Q: A glutamine on a helix of bacterial 5-carboxymethyl-2-hydroxymuconate isomerase meets both chains of the starting antibody Fv. What surrounds it?

The target sequence is: MPHIIVEYSKNLEAGHAIQPMIEKMHAALAQEGVDQSRIKTRAIALDHYVVGDKGNAGAMCHITLLLLEGRDDATKNKYGAPLHEIAVQTLSSKALSVAVTLEVRDMQAASYLV

The starting design is: VH: QVQLQQSDAELVKPGASVKISCKASGYNIDDLLLHWAKQKPEQGLEWIGYIVPYYGDTKYNEKFKGKATLTADKSSSTAYMQLNSLTSEDSAVYFCKRFIIAHWGQGTTLTVSS VL: DIQMTQSPASLSVSVGETVTITCRASENNGNSLAWYQQKQGKSPQLLVYALNFLGDGVPSRFSGSGSGTQYSLKINSLQSEDFGSYYCQHQHGDHTTFGGGTRLEIK

In silico complex, binder last:
């Protein structure tokens, strides 16, 4: 039951199509062999953010991929890498440097309810 | 924005080895998963394997175990495929590619001729 | 290992016709199916991924579909630039398998 959660600074909306970006992420994870019907993907615009030493003049996008536990680190990287690159390519800008990060986290099977 | 630049065409003798390179620009190779594929003249595509450069982990099509060795050099953002004990059956165009929506490398033509 | 059987191997058609190319997988492995177009001497170009998502810049006359072990690429109202070779690709676990290809030629 994978979840793709994208948190991004609102200053990115003026120049970028966020909905198409997360649709690509959803499909890219499915293409890696994850059952598409089980993937839930969302984006959250952040009104309030501080990016390193640039404060709110900076830009950020952080992607959390939640997976049920049991996959090894190489498999987690395989699933995460396309999501990170989609964000890097979509959000690249000559005018605004964007910090794009991704982390894969395990969900505990015993406490995940459906 | 991410470009995959492959090494130039090679003409080699049977029994030799060759090392084909695939250099990534515009992205950190540690954040990539790189596949390699073979295409003989007027024939279909055949998957060789992939490498996860961050961990150095590889997976191979069983047909290419012992024939191909995939490596990556993080400092030069370059992946390599070495082909050993070359025969005329190894004459082909070899491609590197990233995840599904990324562009392929331009291909490297290998000719094995006595 | 999953086998991918692609058909037809070649097809002669005219501009304006509608074409369907199929791939069959030896096992059902979800919707991890993609389609590529390849012009002679060029790298493959993505058309469709995750069964039915169009790649960037791909005309809407292309569509993908399928279920179980059978998958199709449909090209409506062929254009002269659509002639070339087409390949399906399936991802199953850590392994990738390509179909044998379809050569689409001008009648």
């Amino acid at each position: 039951m994978p979840h793709i959660i994208v948190e991004y600074s609102k200053n990115l909306e003026a120049g970028h199509a966020i909905q198409p970006m997360i649709e690509k992420m959803h499909a890219a994870l499915a293409q890696e062999g994850v059952d598409q019907s089980r993937i839930k993907t969302r984006a959250i615009a952040l009104d309030h953010y501080v990016v390193g030493d640039k404060g709110n003049a900076g830009a950020m996008c952080h992607i959390t991929l939640l997976l049920l536990e049991g996959r090894d680190d190489a498999t987690k990287n395989k699933y995460g890498a396309p999501l990170h690159e989609i964000a890097v390519q979509t959000l690249s800008s000559k005018a605004l440097s964007v910090a794009v990060t991704l982390e894969v986290r395990d969900m505990q099977a015993a406490s995940y309810l459906v | 924005q991410v470009q995959l630049q492959q090494s130039d065409a090679e003409l080699v003798k049977p029994g030799a080895s060759v090392k084909i390179s695939c250099k990534a620009s515009g992205y950190n190779i540690d954040d990539l998963l790189l596949h390699w594929a073979k295409q003989k003249p007027e024939q279909g595509l055949e998957w060789i394997g992939y490498i996860v450069p961050y961990y150095g982990d590889t997976k191979y099509n069983e047909k290419f175990k012992g024939k191909a060795t995939l490596t990556a050099d993080k400092s030069s953002s370059t992946a390599y495929m070495q082909l050993n004990s070359l025969t005329s059956e190894d004459s082909a165009v070899y491609f590197c590619k990233r995840f599904i929506i990324a562009h392929w490398g331009q291909g490297t033509t290998l000719t094995v001729s006595s | 290992d999953i086998q991918m059987t692609q058909s037809p191997a070649s097809l002669s058609v005219s501009v304006g016709e509608t074409v369907t190319i199929t791939c069959r997988a030896s096992e059902n492995n979800g919707n991890s199916l993609a389609w590529y177009q390849q012009k002679q001497g060029k790298s493959p170009q993505l058309l469709v991924y995750a069964l039915n998502f169009l790649g960037d810049g791909v005309p809407s006359r292309f569509s993908g579909s399928g279920s179980g072990t059978q998958y199709s690429l449909k090209i409506n109202s062929l254009q002269s630039e659509d002639f070339g070779s087409y390949y399906c690709q399936h991802q199953h676990g850590d392994h990738t398998t390509f179909g044998g290809g379809t050569r689409l030629e001008i009648k």

A: That glutamine is Q31. Target residues carry no prefix, H: and L: mark the binder's heavy and light chains, and numbering is sequential along each chain. Q31 hydrogen-bonds to the light chain's backbone and lies against H:I100. The heavy chain also covers the helical stretch from D73 to I86, where H:R98 forms a salt bridge with E85. All structures and binding outcomes here come from computation, not experiment.

Q: What happens in the first trial, N to K at position L:31?

A: It ranks worse than the starting design, which remains the reference, meaning the best design so far and the basis for the next change. The asparagine only grazes Q31 and Q36. The lysine variant has no reliable pose, so the contacts leave the cause open.

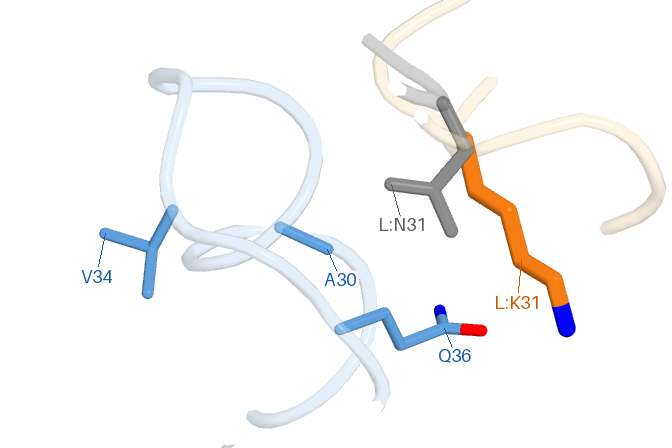
N to K at position L:31, with the old side chain gray, the new one orange, and target residues A30, V34 and Q36 blue. In every panel, a dashed line is a polar contact in that particular model; only those that persist from model to model count as bonds in the text.

Q: What about Y to I at position H:50 together with Y to T at position H:54?

A: Predicted affinity falls sharply, and neither change is kept. H:Y50 lightly touches K78, as H:Y54 does N77, and the variant cannot be placed with confidence. The rings may help shape their loop, but this trial cannot separate their roles.

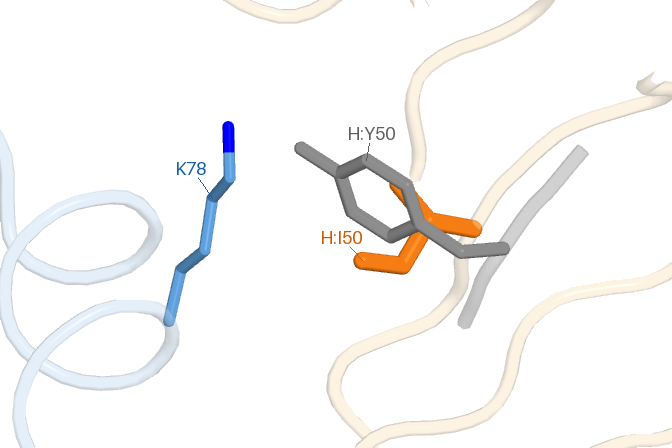
Y to I at position H:50, beside target K78.

Q: And S to Q at position L:32?

A: Computed binding goes down. The serine lies against Q31 and hydrogen-bonds to the backbone of A30 and G33. Glutamine keeps the bond from its own backbone to Q31 and touches G33, but loses the serine's side-chain bonds. The L:L33 bond to Q31 and the L:Q91 contact with E32 also go, suggesting that a longer side chain unsettles this close fit.

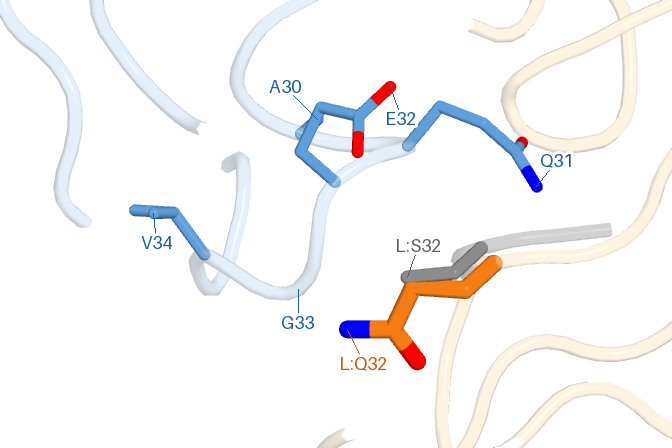
S to Q at position L:32, with target residues A30 through V34.

Q: How does S to L at position L:32 compare with the reference?

A: It ranks far worse, with no dependable pose. Leucine is bulkier than serine and has no hydroxyl to offer the target's backbone. Both replacements point to a preference for something small and polar here.

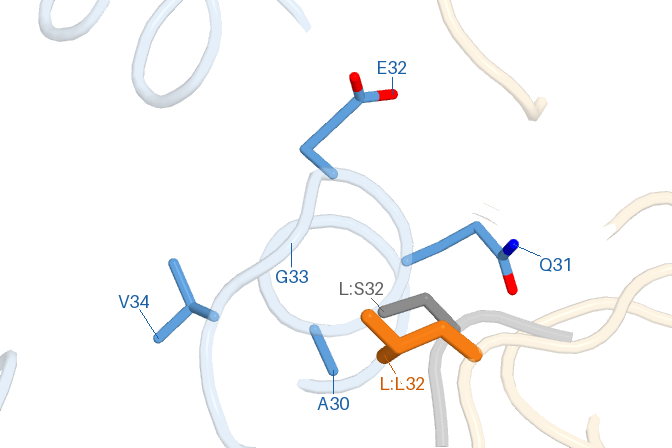
S to L at position L:32, alongside the target stretch from A30 to V34.

Q: Next door, what does L to S at position L:33 do?

A: Predicted affinity decreases. The leucine's backbone hydrogen-bonds to Q31, whereas serine hardly reaches it, and L:S32 loses its bond to G33. Since the original contact comes from the backbone, the leucine side chain probably acts indirectly by supporting the loop.

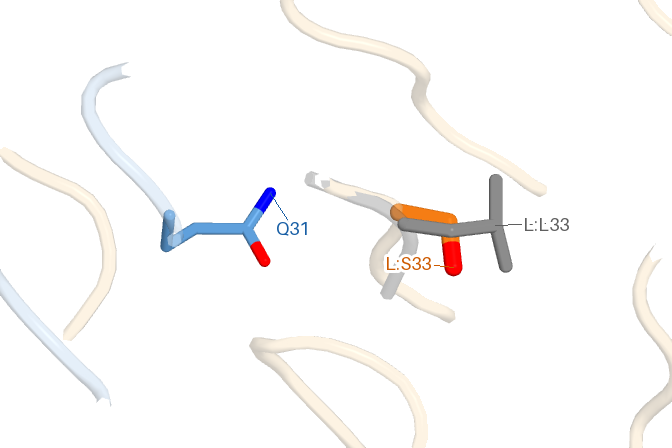
L to S at position L:33, near target Q31.

Q: What comes of D to K at position H:57 plus I to L at position H:101?

A: Predicted affinity rises, and both changes enter the reference. Lysine keeps the aspartate's contact with A74 and adds a salt bridge to D72, putting a positive charge by an acidic part of the target. H:L101 keeps the isoleucine's contact with I86 and also reaches K24. Elsewhere, L:A50 gains a backbone bond to Q36, while L:L33 loses its bond to Q31. Either change, or both, could explain the gain.

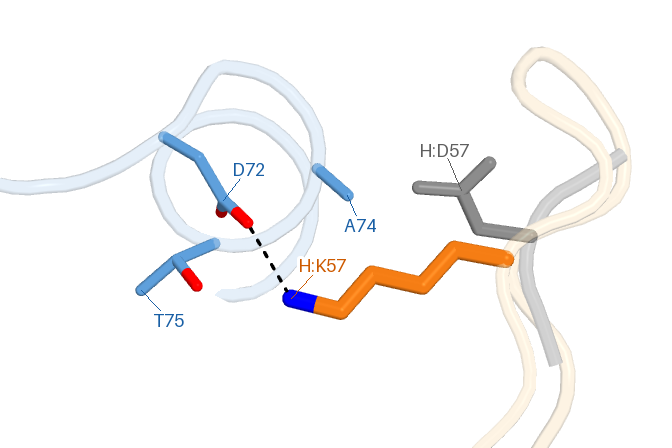
D to K at position H:57, with target D72, A74 and T75.

Q: On that background, what about F to D at position H:99?

A: Computed binding goes down steeply. The phenylalanine rests against P82, E85 and I86, and the variant's pose is uncertain. Aspartate removes a broad nonpolar surface and would bring negative charge near E85, both plausible costs.

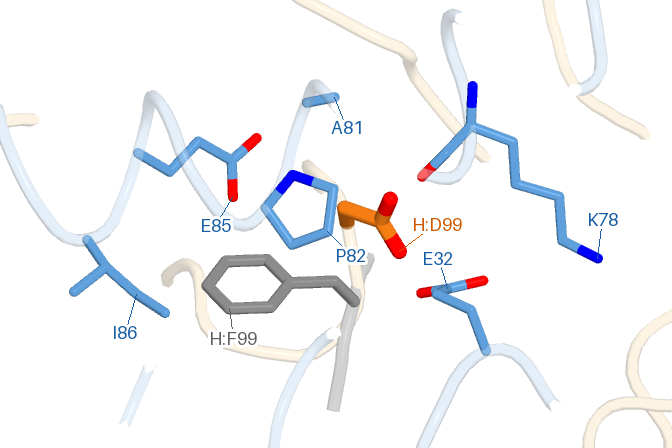
F to D at position H:99, among target E32, K78, A81, P82, E85 and I86.

Q: And I to M at position H:100?

A: The design ranks far worse. Isoleucine sits against Q31, while the methionine variant gives no trustworthy pose. Both are hydrophobic, so the compact, branched shape of isoleucine may be what matters.

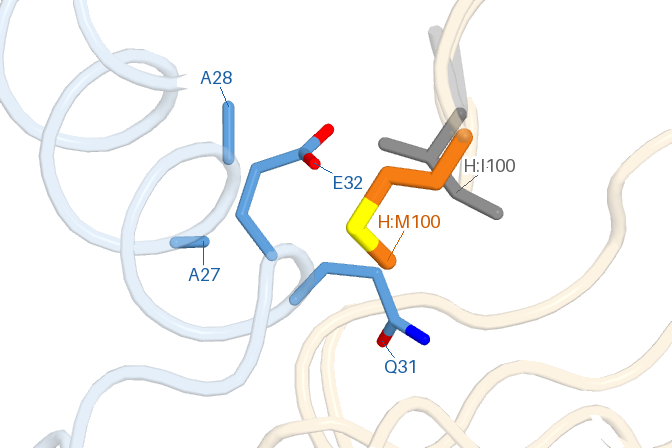
I to M at position H:100, overlaid on the earlier design's pose, with target A27, A28, Q31 and E32.

Q: How does Y to L at position H:55 fare?

A: It ranks better and becomes the reference. Tyrosine spans D73, A74 and N77, while leucine touches only D73. Around it, H:K59 takes over the D72 salt bridge and the A74 contact from H:K57, and L:N31 replaces L:A50 as the hydrogen-bond partner of Q36. The smaller side chain may let the loop settle more favorably, even though it covers less of the target itself.

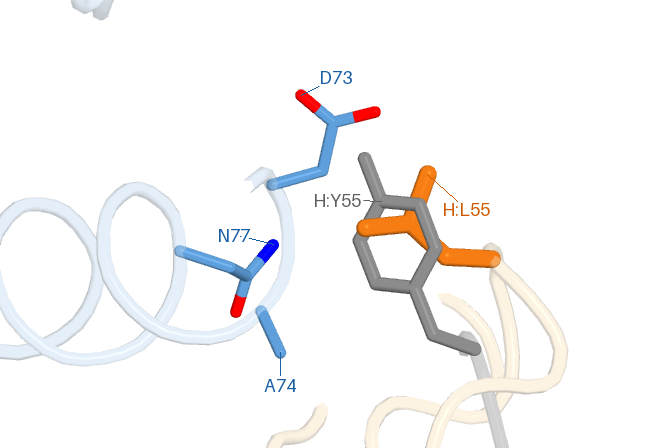
Y to L at position H:55, beside target D73, A74 and N77.

Q: What follows from R to K at position H:98 with G to L at position L:93?

A: Predicted affinity decreases greatly, so both are dropped. In the reference, the arginine pairs with E85 and the glycine's backbone bonds to K78. The variant has no reliable placement. Lysine may not match arginine's reach, or leucine may strain a loop suited to glycine, but neither effect is isolated.

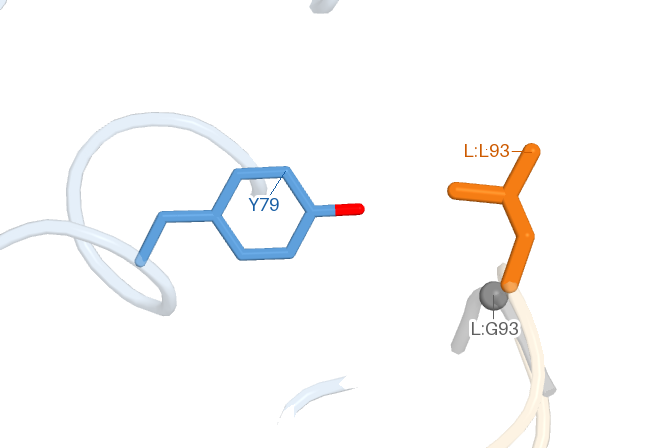
G to L at position L:93, overlaid on the earlier design's pose, with target Y79.

Q: What does V to H at position H:52 give?

A: A large fall in predicted affinity. Histidine keeps the valine's contacts with A74 and N77 and even adds a hydrogen bond to N77. However, H:Y50 leaves K78, and H:K59 loses both D72 and A74. The larger ring seems to gain its local bond at the expense of its neighbors.

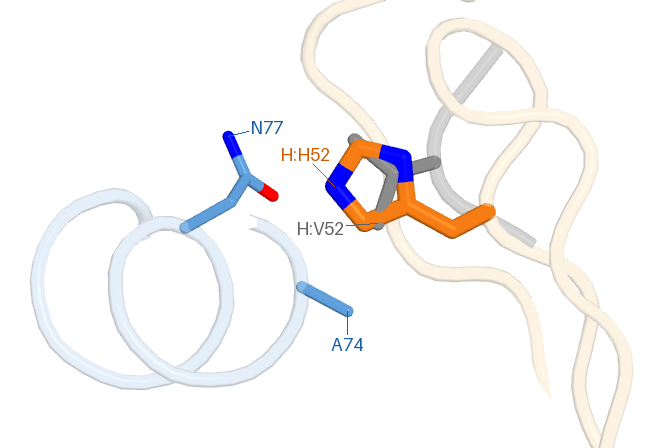
V to H at position H:52, next to target A74 and N77.

Q: And Q to S at position L:91?

A: It ranks about the same, so the reference keeps glutamine. That residue touches E32 and G33, while serine retains only E32. The L:S32 bond to A30 and the L:Y49 contact with Q31 also disappear, apparently at little cost in this setting.

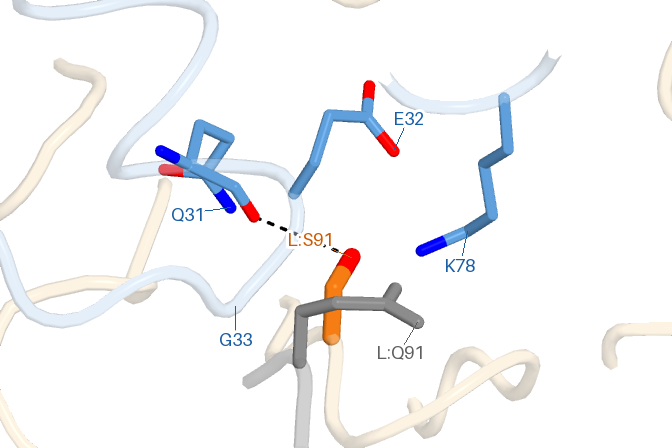
Q to S at position L:91, with target Q31, E32, G33 and K78.

Q: What about F to V at position L:53?

A: Computed binding is essentially unchanged, and phenylalanine stays. Its ring lies on A27, which valine only skims, so that contact probably contributes little.

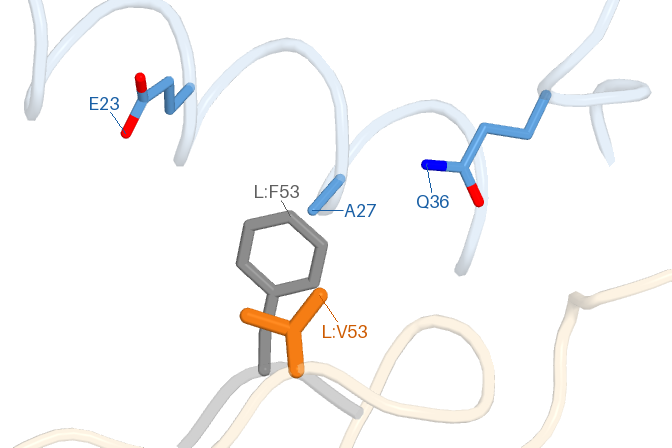
F to V at position L:53, near target E23, A27 and Q36.

Q: How does L to M at position H:33 turn out?

A: Predicted affinity falls. Both side chains lean on K78, so the contacts do not explain the difference.

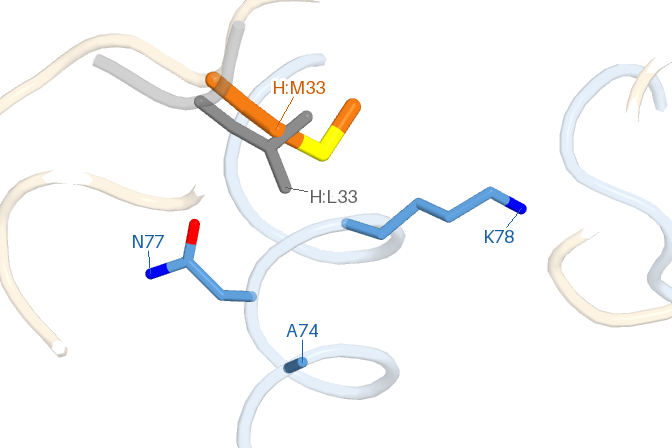
L to M at position H:33, with target A74, N77 and K78.

Q: What happens with Y to K at position H:54?

A: Predicted affinity increases, and the lysine joins the reference. Neither side chain has a lasting contact with the target. Elsewhere, H:Y27 recovers contacts seen in the starting design, settling against H84 and E85 and hydrogen-bonding to the E85 backbone. The benefit therefore looks indirect, perhaps through loop positioning or overall charge.

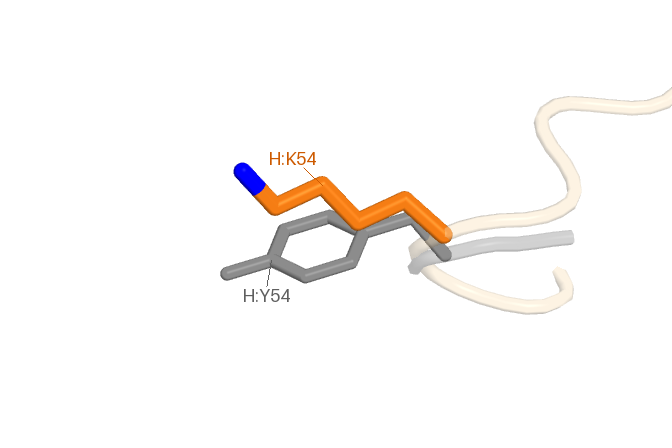
Y to K at position H:54, with no target residue near enough to be drawn.

Q: And F to Y at position H:99?

A: The ranking holds about level, and the change is not carried forward. Tyrosine covers P82, E85 and I86 as phenylalanine does, although H:Y27 loses its bond to the E85 backbone. Set beside the aspartate result, this suggests that the ring matters and an added hydroxyl is tolerated.

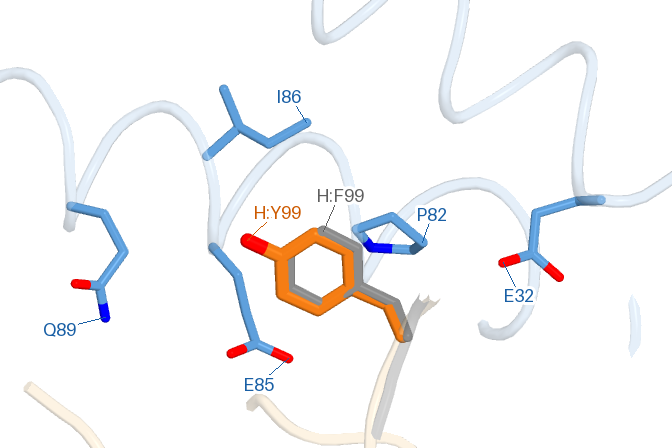
F to Y at position H:99, among target E32, P82, E85, I86 and Q89.

Q: What does Q to W at position L:89 do?

A: Computed binding goes down. Either residue makes only glancing contact with Q31. L:Q91 gains a hydrogen bond to E32, but L:S32 loses its bond to A30 and L:L33 its bond to Q31, which is present again in this reference. The bulky ring may disturb the neighboring loop, though each of those bonds is lost in another trial without a net penalty.

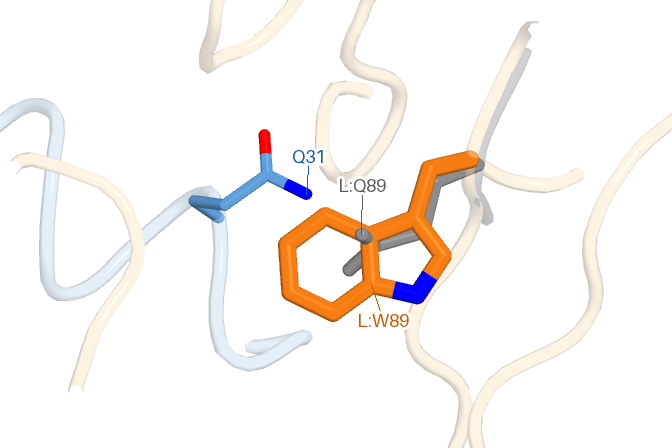
Q to W at position L:89, near target Q31.

Q: Which design is best overall?

A: The one carrying Y to K at position H:54, Y to L at position H:55, D to K at position H:57 and I to L at position H:101, with the light chain unchanged. It ranks far better than the start, and its interface is predicted with confidence.

Its sequence is: VH: QVQLQQSDAELVKPGASVKISCKASGYNIDDLLLHWAKQKPEQGLEWIGYIVPKLGKTKYNEKFKGKATLTADKSSSTAYMQLNSLTSEDSAVYFCKRFILAHWGQGTTLTVSS VL: DIQMTQSPASLSVSVGETVTITCRASENNGNSLAWYQQKQGKSPQLLVYALNFLGDGVPSRFSGSGSGTQYSLKINSLQSEDFGSYYCQHQHGDHTTFGGGTRLEIK

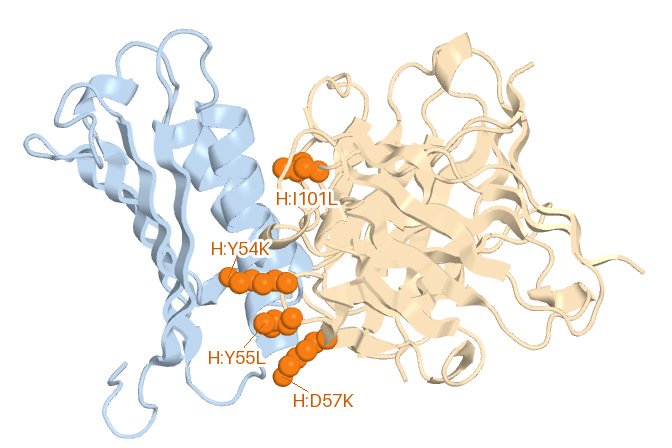
The whole final complex, with the target pale blue, the binder pale orange, and side chains that differ from the start as orange spheres.

Q: So what does this target want from a binder?

A: Around Q31, the predictions favor a close fit: backbone hydrogen bonds from L:S32, L:L33 and L:A50, a small polar side chain at L:32, and branched isoleucine at H:100. They also prefer asparagine to lysine at L:31, near Q36, and leucine to serine at L:33.

Along the other helical stretch, they favor an aromatic ring at H:99 over P82, E85 and I86, leucine at H:33 against K78, and compact hydrophobic residues at H:52 and H:55. The best model also has H:Y27 on H84 and E85, H:L101 on I86, and positive partners for the acids, H:R98 for E85 and H:K59 for D72, though no trial tests these alone. Lysine is favored over tyrosine at H:54 despite lacking a steady contact, while L:53 and L:91 tolerate smaller residues.

The predictions argue against extra bulk at L:32, L:89 or H:52, an acid at H:99, and methionine in place of the branched residues at H:33 and H:100.